# Fitting a nanobody to a CBS domain-containing protein

The site on this target, a CBS domain-containing protein from Bacillota, sets aromatic rings beside charged and polar groups. A binder has to cover the greasy surfaces while replacing the hydrogen bonds to water that any buried polar group gives up.

Target sequence: MNISFFLTPKKDVVCGLVTSTMRQIIEKMEYHRYTAIPLLDEEGKYVGTITEGDLLWKLKADNCYDSKKLENISLRDVPRHITNVPVSIEANIEDLILASTTQNFVPVVDDQGIFIGIIKRSDIITYCYQLIEGQGLMGKKTSLRAGA

Starting nanobody sequence: QVQLVESGGGLVQAGGSLRLSCAASGRTSSINAMGWFRQAQGKEREFVATINLSGGSTYYTNSVKGRFTISRDDATNTVYLQMNSLKPEDTAIYYCAASLFTNMYMLRYPLGAAYWGQGTQVTVSS

Modelled complex:
Amino acid sequence: MNISFFLTPKKDVVCGLVTSTMRQIIEKMEYHRYTAIPLLDEEGKYVGTITEGDLLWKLKADNCYDSKKLENISLRDVPRHITNVPVSIEANIEDLILASTTQNFVPVVDDQGIFIGIIKRSDIITYCYQLIEGQGLMGKKTSLRAGA
Amino acid sequence: QVQLVESGGGLVQAGGSLRLSCAASGRTSSINAMGWFRQAQGKEREFVATINLSGGSTYYTNSVKGRFTISRDDATNTVYLQMNSLKPEDTAIYYCAASLFTNMYMLRYPLGAAYWGQGTQVTVSS
Repeated sequence: MNISFFLTPKKDVVCGLVTSTMRQIIEKMEYHRYTAIPLLDEEGKYVGTITEGDLLWKLKADNCYDSKKLENISLRDVPRHITNVPVSIEANIEDLILASTTQNFVPVVDDQGIFIGIIKRSDIITYCYQLIEGQGLMGKKTSLRAGA
Repeated sequence: QVQLVESGGGLVQAGGSLRLSCAASGRTSSINAMGWFRQAQGKEREFVATINLSGGSTYYTNSVKGRFTISRDDATNTVYLQMNSLKPEDTAIYYCAASLFTNMYMLRYPLGAAYWGQGTQVTVSS
């Protein structure tokens, strides 16, 4: 199974840049209802994940909720506590499944670390659900429920 | 369980237009994308177009881009395929498909479809 099947491409992913301001990202994440998004550098390389928690704890540490001041804080200066581990576009399905056990999305990168897109945990779960359902409908594997 | 019912197929002259409809019923809250595939006689089923039901984003196979438009009625769980400038090569059975995947690009492949309609024949005569 080619993991490109699962890929939400970069153009359809809400990302932050390390040069984005806290105000810009708070508004973007609120508008889209995201709790975490990929963070990219100016070359498009994946550098980490920015979360609502990271933003919250920065606000608390600075004791500042003023939107005008938040325009002066770059995401580069926001400490990050959890970083989703990327997979290569050449990764196999097993690597993808394992990564999804701990991450709500899996960043996908090329050999140079350039961000290509994400794979959502929910779509991996849906795929596994469909495999289980398909096995339950395939002849000699459908009797387990009756035998129990 | 979701049922998909296509309509709007028929015979049309080359250069003409048809509009296909696909009505979804049942547990429609579980589907996240709908789309169209087609199968010409003796060929494999191929992707035509998909639409994301939450945001309305669309994607088309290259051979129909600019001629076909996929759209939806927000109120009725109905998806349309407006087919303009039809060519004999567009002759096929057209199938509606629905996906449980949140990523609409997965519905470019038959594996991405959880539900299929019965198909509607489109025939374009020269």

All structures and binding outcomes here are computed predictions, not measurements. Numbering is sequential along each chain and follows no antibody scheme.

The starting binder meets the target through its CDR3 loop. Each candidate changes a binder residue in the best design so far and is compared with that design.

## Candidate 1: Asn103Ile

Does the binder gain or lose affinity with Asn103Ile? It is predicted to lose a great deal. Asn103 hydrogen-bonds to the target's Thr8 and to the backbone of Phe6 and Leu7, while its own backbone bonds to target Asp123. With isoleucine, no reliable binding pose emerges, probably because a hydrocarbon side chain cannot replace the amide's bonds.

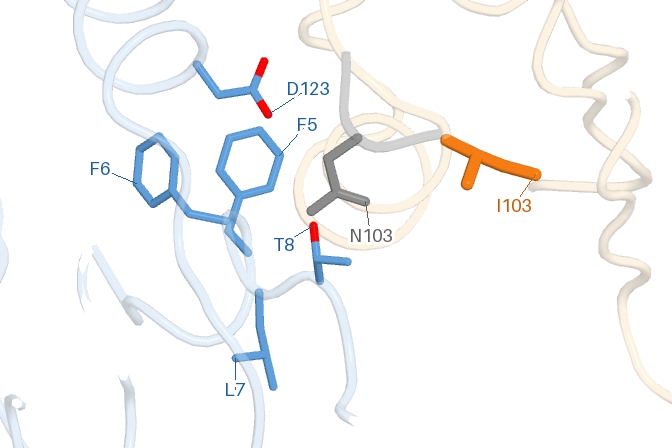
Asn103Ile laid onto the earlier pose, with the old side chain gray, the new one orange and target Phe6, Leu7, Thr8 and Asp123 blue. In every panel, a dashed line is a polar contact in that particular model; only those that persist from model to model count as bonds in the text.

## Candidate 2: Asn103Leu

Would the binder hold on more firmly with Asn103Leu? No, its predicted hold is far weaker, and its placement becomes uncertain. Leucine is closer to asparagine in shape, which suggests that shape alone cannot satisfy the target's Thr8 and nearby backbone.

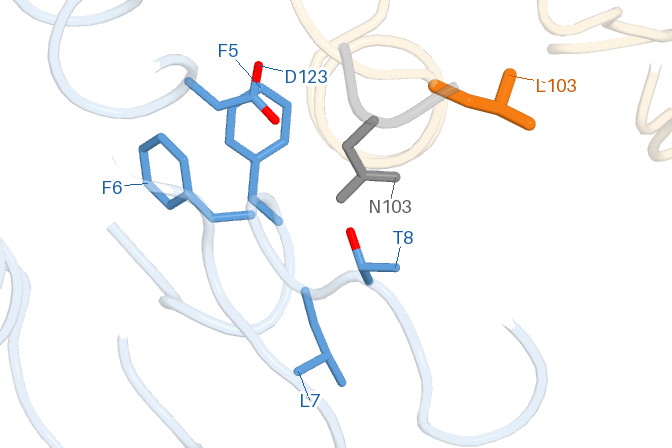
Asn103Leu laid onto the earlier pose, beside target Phe6, Leu7 and Thr8.

## Candidate 3: Leu111Glu

Does Leu111Glu make this a weaker binder? No, predicted binding is about the same, and the change is not kept. Both residues rest against target Phe5, so glutamate's methylene groups may supply enough of the surface that leucine offers.

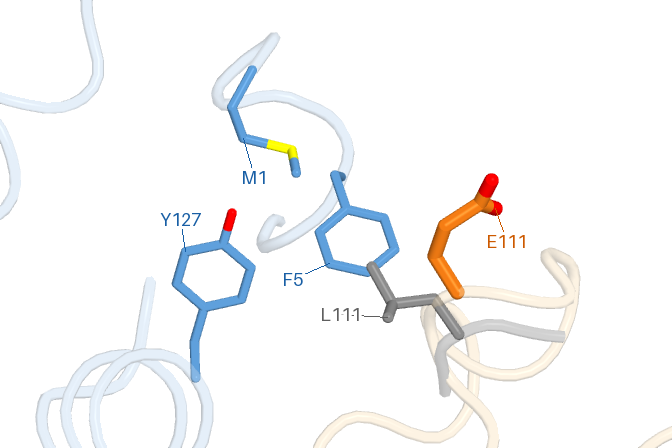
Leu111Glu with target Met1, Phe5 and Tyr127.

## Candidate 4: Met106Gly

True or false: with Met106Gly, the binder no longer matches the best design so far? True, it is predicted to bind far less well. Met106 lies against target Phe5, Phe6 and Asp123, whereas the glycine variant cannot be placed with confidence. Removing the side chain probably uncovers the aromatic rings and loosens the loop.

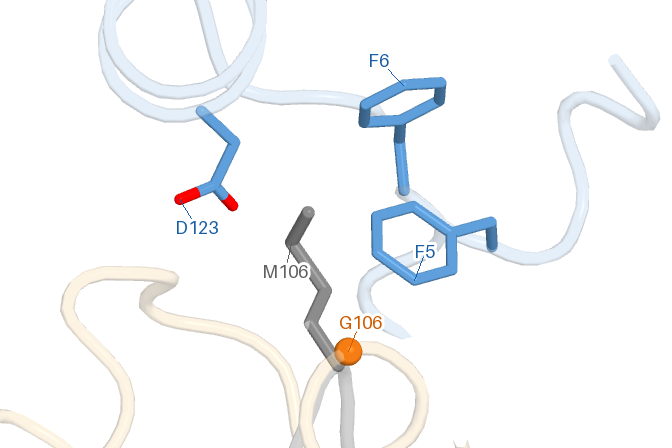
Met106Gly with target Phe5, Phe6 and Asp123.

## Candidate 5: Leu100Lys

Is Leu100Lys deleterious to binding? No, it is predicted to be advantageous, and it is carried forward. Leucine only grazes target Thr126 and Gln130. Lysine does the same and also brushes target Glu133. Attraction between their opposite charges may explain the gain, though the contact is light.

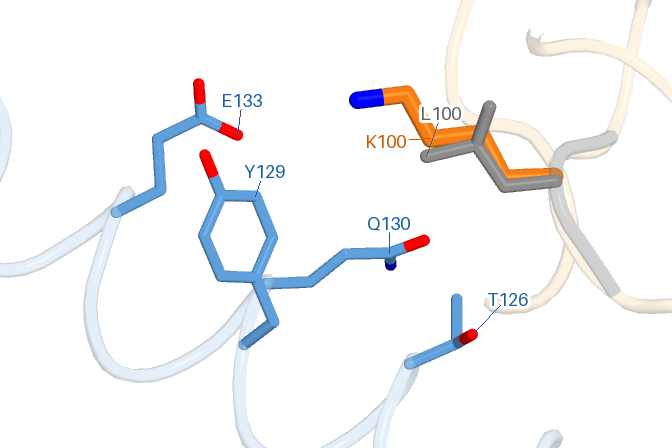
Leu100Lys with target Thr126, Tyr129, Gln130 and Glu133.

## Candidate 6: Gly112Asp

Does affinity rise or fall with Gly112Asp? Predicted affinity falls sharply. Gly112 makes only glancing contact with target Phe5, yet aspartate leaves the binder without a dependable pose. The loop may need glycine's flexibility, or may have little room for a side chain here.

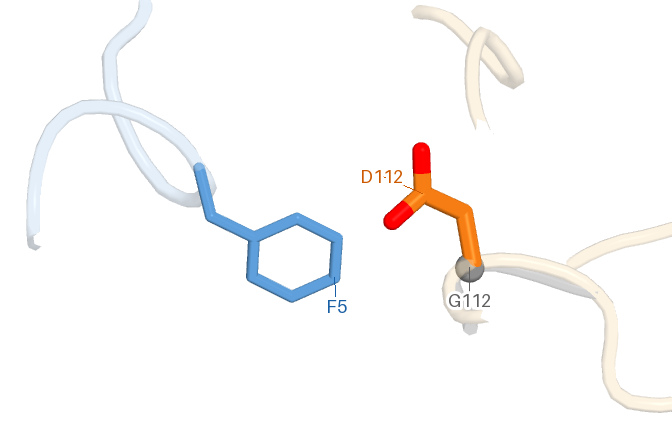
Gly112Asp laid onto the earlier pose, beside target Phe5.

## Candidate 7: Ile31Thr

Would Ile31Thr give the binder a firmer grip? No, the modelled grip is about as firm as before, and isoleucine stays. Neither residue makes lasting contact with the target from this CDR1 position, which probably explains why the added polarity matters little.

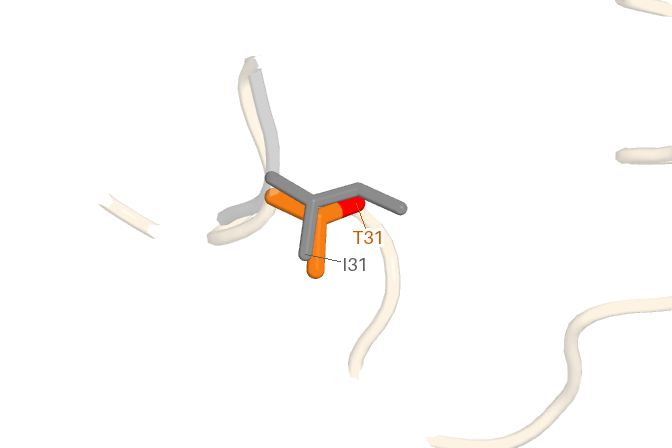
Ile31Thr, with no target residue close enough to be drawn.

## Candidate 8: Phe101Leu

Does Phe101Leu weaken binding? Yes, predicted binding is much weaker. Phe101 lies along a target helix, against Asp123, Thr126, Tyr127 and Gln130. Leucine loses the Asp123 contact, and the pose shifts.

The binder's Thr102 gives up its hydrogen bonds to target Asp123, and Asn103 its bond to the backbone of target Leu7. Binder Asn103 gains a bond to Asp123 and binder Met106 meets Tyr127, but these apparently do not compensate.

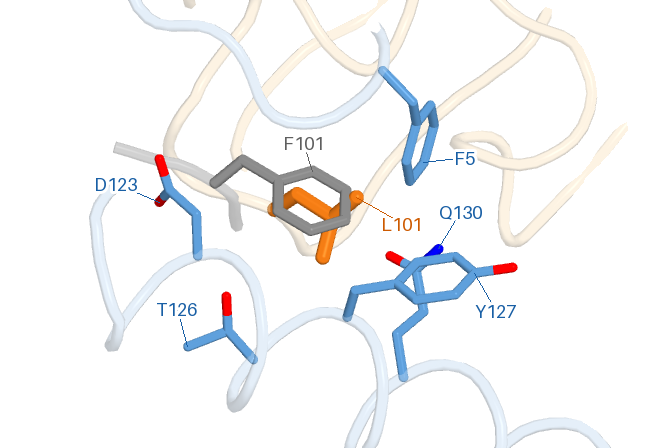
Phe101Leu with target Asp123, Thr126, Tyr127 and Gln130.

## Candidate 9: Tyr105Lys

True or false: Tyr105Lys leaves the binder behind the best design so far? True, far behind in predicted binding. Tyr105 sits against target Pro9 and Asp12 and hydrogen-bonds to Lys11 and Asp12. Lysine yields no trustworthy pose. Its charge could suit Asp12, but this target loop seems to need the flat ring and hydroxyl.

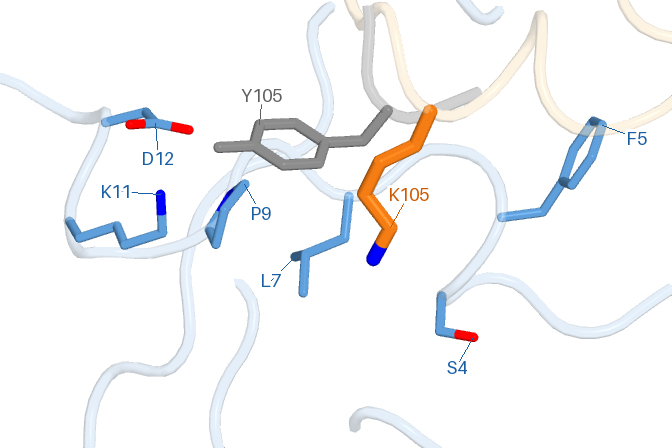
Tyr105Lys with target Pro9, Lys11 and Asp12.

## Candidate 10: Phe101Val

Is Phe101Val harmful to binding? No, it is predicted to help, and it joins Leu100Lys in the best design so far. Valine keeps the ring's contacts with target Thr126 and Tyr127 but leaves Asp123 and Gln130. Target Gln130 now hydrogen-bonds to the binder's Ser99 and Lys100 backbone, and binder Arg27 forms a salt bridge with target Glu133.

In exchange, binder Thr102 loses its bonds to target Asp123, and Asn103 its packing against target Thr8. Smaller size alone cannot explain the gain, given leucine's result. Valine's shorter, beta-branched shape may let neighboring residues make bonds that leucine does not allow.

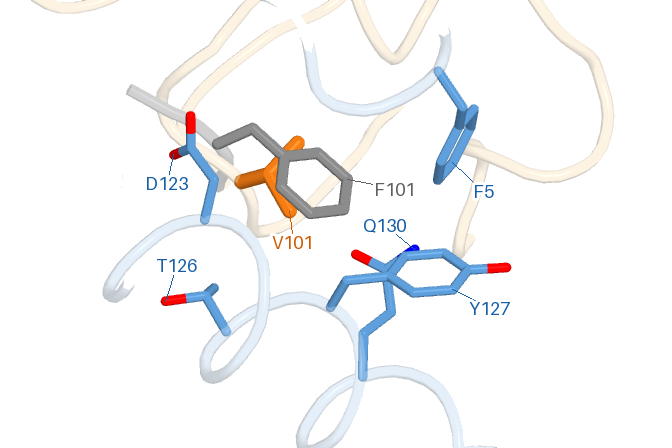
Phe101Val with target Asp123, Thr126, Tyr127 and Gln130.

## Candidate 11: Thr102Glu

Does the Thr102Glu variant gain or lose affinity? It gains predicted affinity, and the change is kept. Thr102 by now only skims target Asp123, whereas the longer, negatively charged glutamate forms a salt bridge with target Lys120, the likely source of the gain. Binder Val101 also picks up contact with Asp123 as binder Met106 loses it, and the bridge from binder Arg27 to target Glu133 disappears.

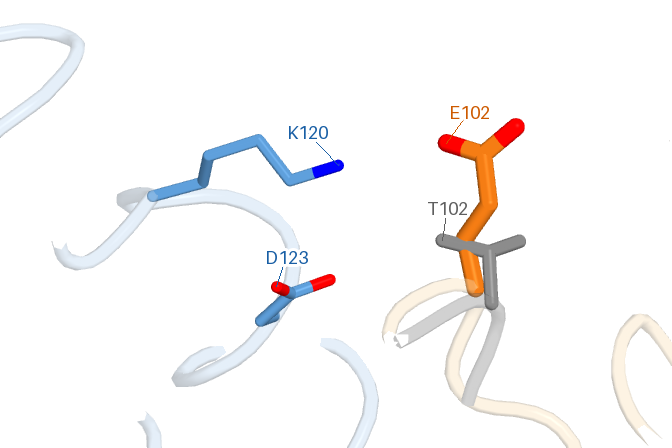
Thr102Glu with target Lys120 and Asp123.

## Candidate 12: Ala114Glu

Would the binder hold the target more firmly with Ala114Glu? No, it is predicted to hold less firmly. Both residues touch target Gln130, but glutamate brings a negative charge near target Glu133, and the two probably repel. Binder Glu102 also loses its bridge to target Lys120, while contact with target Asp123 passes from binder Val101 back to Met106.

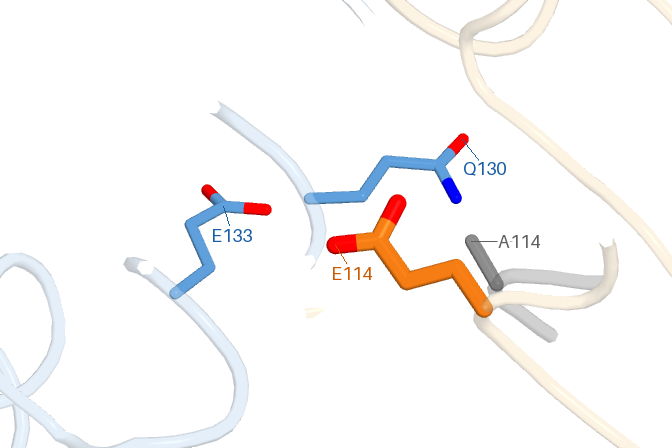
Ala114Glu with target Gln130 and Glu133.

## Candidate 13: Gly112Lys

Does Gly112Lys make the nanobody a weaker binder? Yes, far weaker in the prediction. In the best design so far, the Gly112 backbone hydrogen-bonds to target Gln130. Lysine instead meets target Thr126 and forms a salt bridge with Asp123, in a different binding pose. The new charge pair apparently cannot repay the loss of the earlier arrangement.

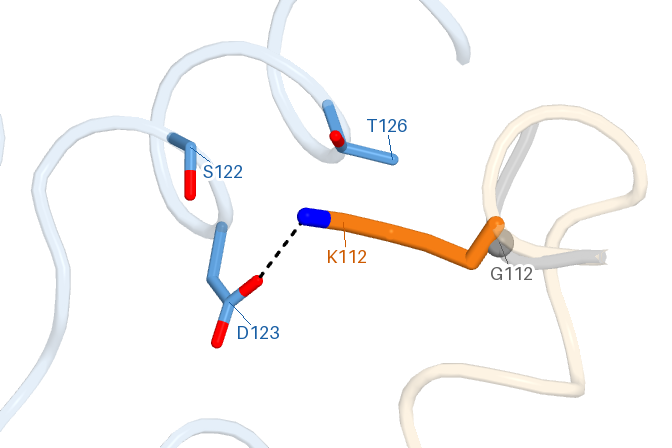
Gly112Lys with the old binder laid onto the new pose, beside target Ser122, Asp123 and Thr126.

## Candidate 14: Gly112Phe

True or false: with Gly112Phe, the nanobody binds less well than the best design so far? True, and the predicted loss is large. Phenylalanine keeps the backbone bond to target Gln130 and adds packing against Met1, Phe5, Phe6 and Tyr127. However, binder Met106 trades target Phe5 for Asp123, and binder Leu111 loses its backbone bond to target Tyr127. The ring may be crowding its neighbors out of useful contacts.

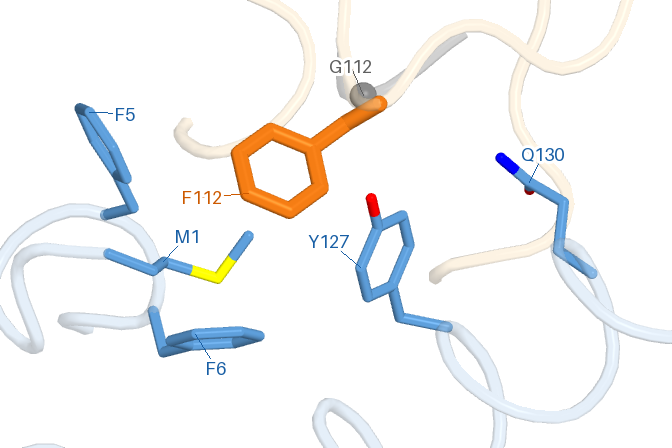
Gly112Phe with target Met1, Phe5, Phe6, Tyr127 and Gln130.

## Candidate 15: Ser99Thr

Is Ser99Thr deleterious? No, it is predicted to be roughly neutral, and serine stays. Both residues carry a hydroxyl and hydrogen-bond to target Gln130, so the extra methyl group seems to be tolerated without adding anything.

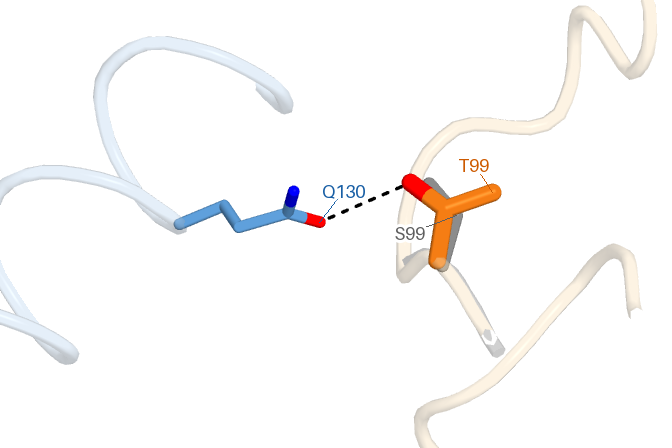
Ser99Thr with target Gln130.

## Candidate 16: Ser99Asp

Is affinity gained or lost with Ser99Asp? A great deal of predicted affinity is lost. Serine bonds to target Gln130, while aspartate gives no convincing pose. A carboxylate cannot donate a hydrogen bond as a hydroxyl can, and its charge may be costly to bury.

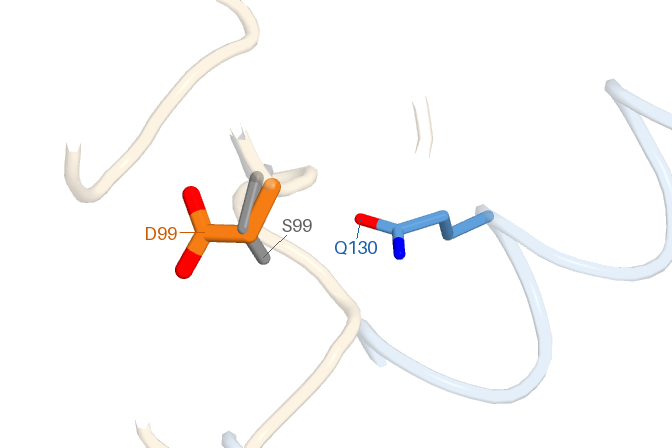
Ser99Asp laid onto the earlier pose, beside target Gln130.

## Candidate 17: Asn103Met

Would Asn103Met tighten the binder's hold? No, the computed hold is far looser. Asn103 now bonds to the target's Thr8, Asp123 and the backbone of Phe6 and Leu7, and with methionine the pose is in doubt. Even a flexible nonpolar side chain seems unable to stand in for the amide.

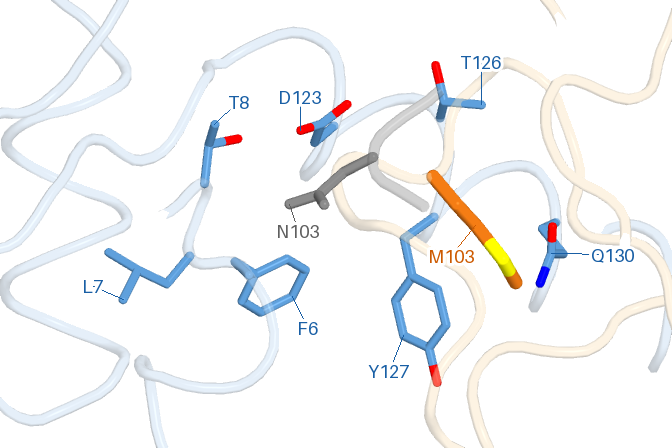
Asn103Met laid onto the earlier pose, beside target Phe6, Leu7, Thr8 and Asp123.

## Candidate 18: Ser99Ala

Does Ser99Ala weaken the binder? Yes, predicted binding is much weaker. Alanine lacks the hydroxyl that bonds to target Gln130, and the binder can no longer be placed reliably. Since alanine adds neither bulk nor charge, and threonine is tolerated, the missing hydroxyl is the likely cause.

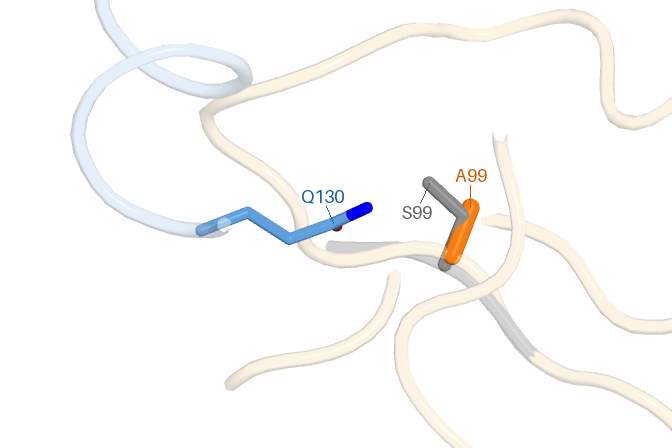
Ser99Ala laid onto the earlier pose, beside target Gln130.

## Which design is best overall?

Candidate 11, carrying Leu100Lys + Phe101Val + Thr102Glu, is the best. It is predicted to bind far better than the starting nanobody, and its interface is modelled with confidence.

Final sequence: QVQLVESGGGLVQAGGSLRLSCAASGRTSSINAMGWFRQAQGKEREFVATINLSGGSTYYTNSVKGRFTISRDDATNTVYLQMNSLKPEDTAIYYCAASKVENMYMLRYPLGAAYWGQGTQVTVSS

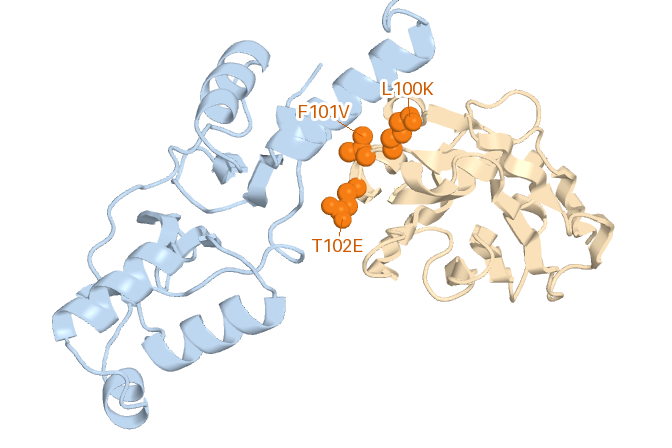
The whole final complex, with the target pale blue, the binder pale orange and the side chains changed by Leu100Lys + Phe101Val + Thr102Glu as orange spheres.

## What does this target want from a binder?

The predictions favor an interface carried by CDR3, with precisely placed polar groups. Binder Asn103 supplies an amide for the target's Thr8, Asp123 and nearby backbone. Binder Tyr105 offers a ring and hydroxyl to target Pro9, Lys11 and Asp12, and serine or threonine at 99 bonds to target Gln130.

For packing, they favor binder Met106 against the target's Phe5, Phe6 and Tyr127, with binder Tyr109 also covering Phe5. At binder position 101, valine suits the target helix better than phenylalanine. Complementary charges complete the final interface, where binder Lys100 forms a salt bridge with target Glu133 and binder Glu102 with target Lys120.

The predictions argue against nonpolar replacements at binder position 103, alanine or aspartate at 99, leucine at 101, lysine at 105, glycine at 106 and glutamate at 114. Position 112 is best left as glycine, since the acidic, basic and aromatic side chains tried there all sharply reduce predicted binding, even when they make new contacts.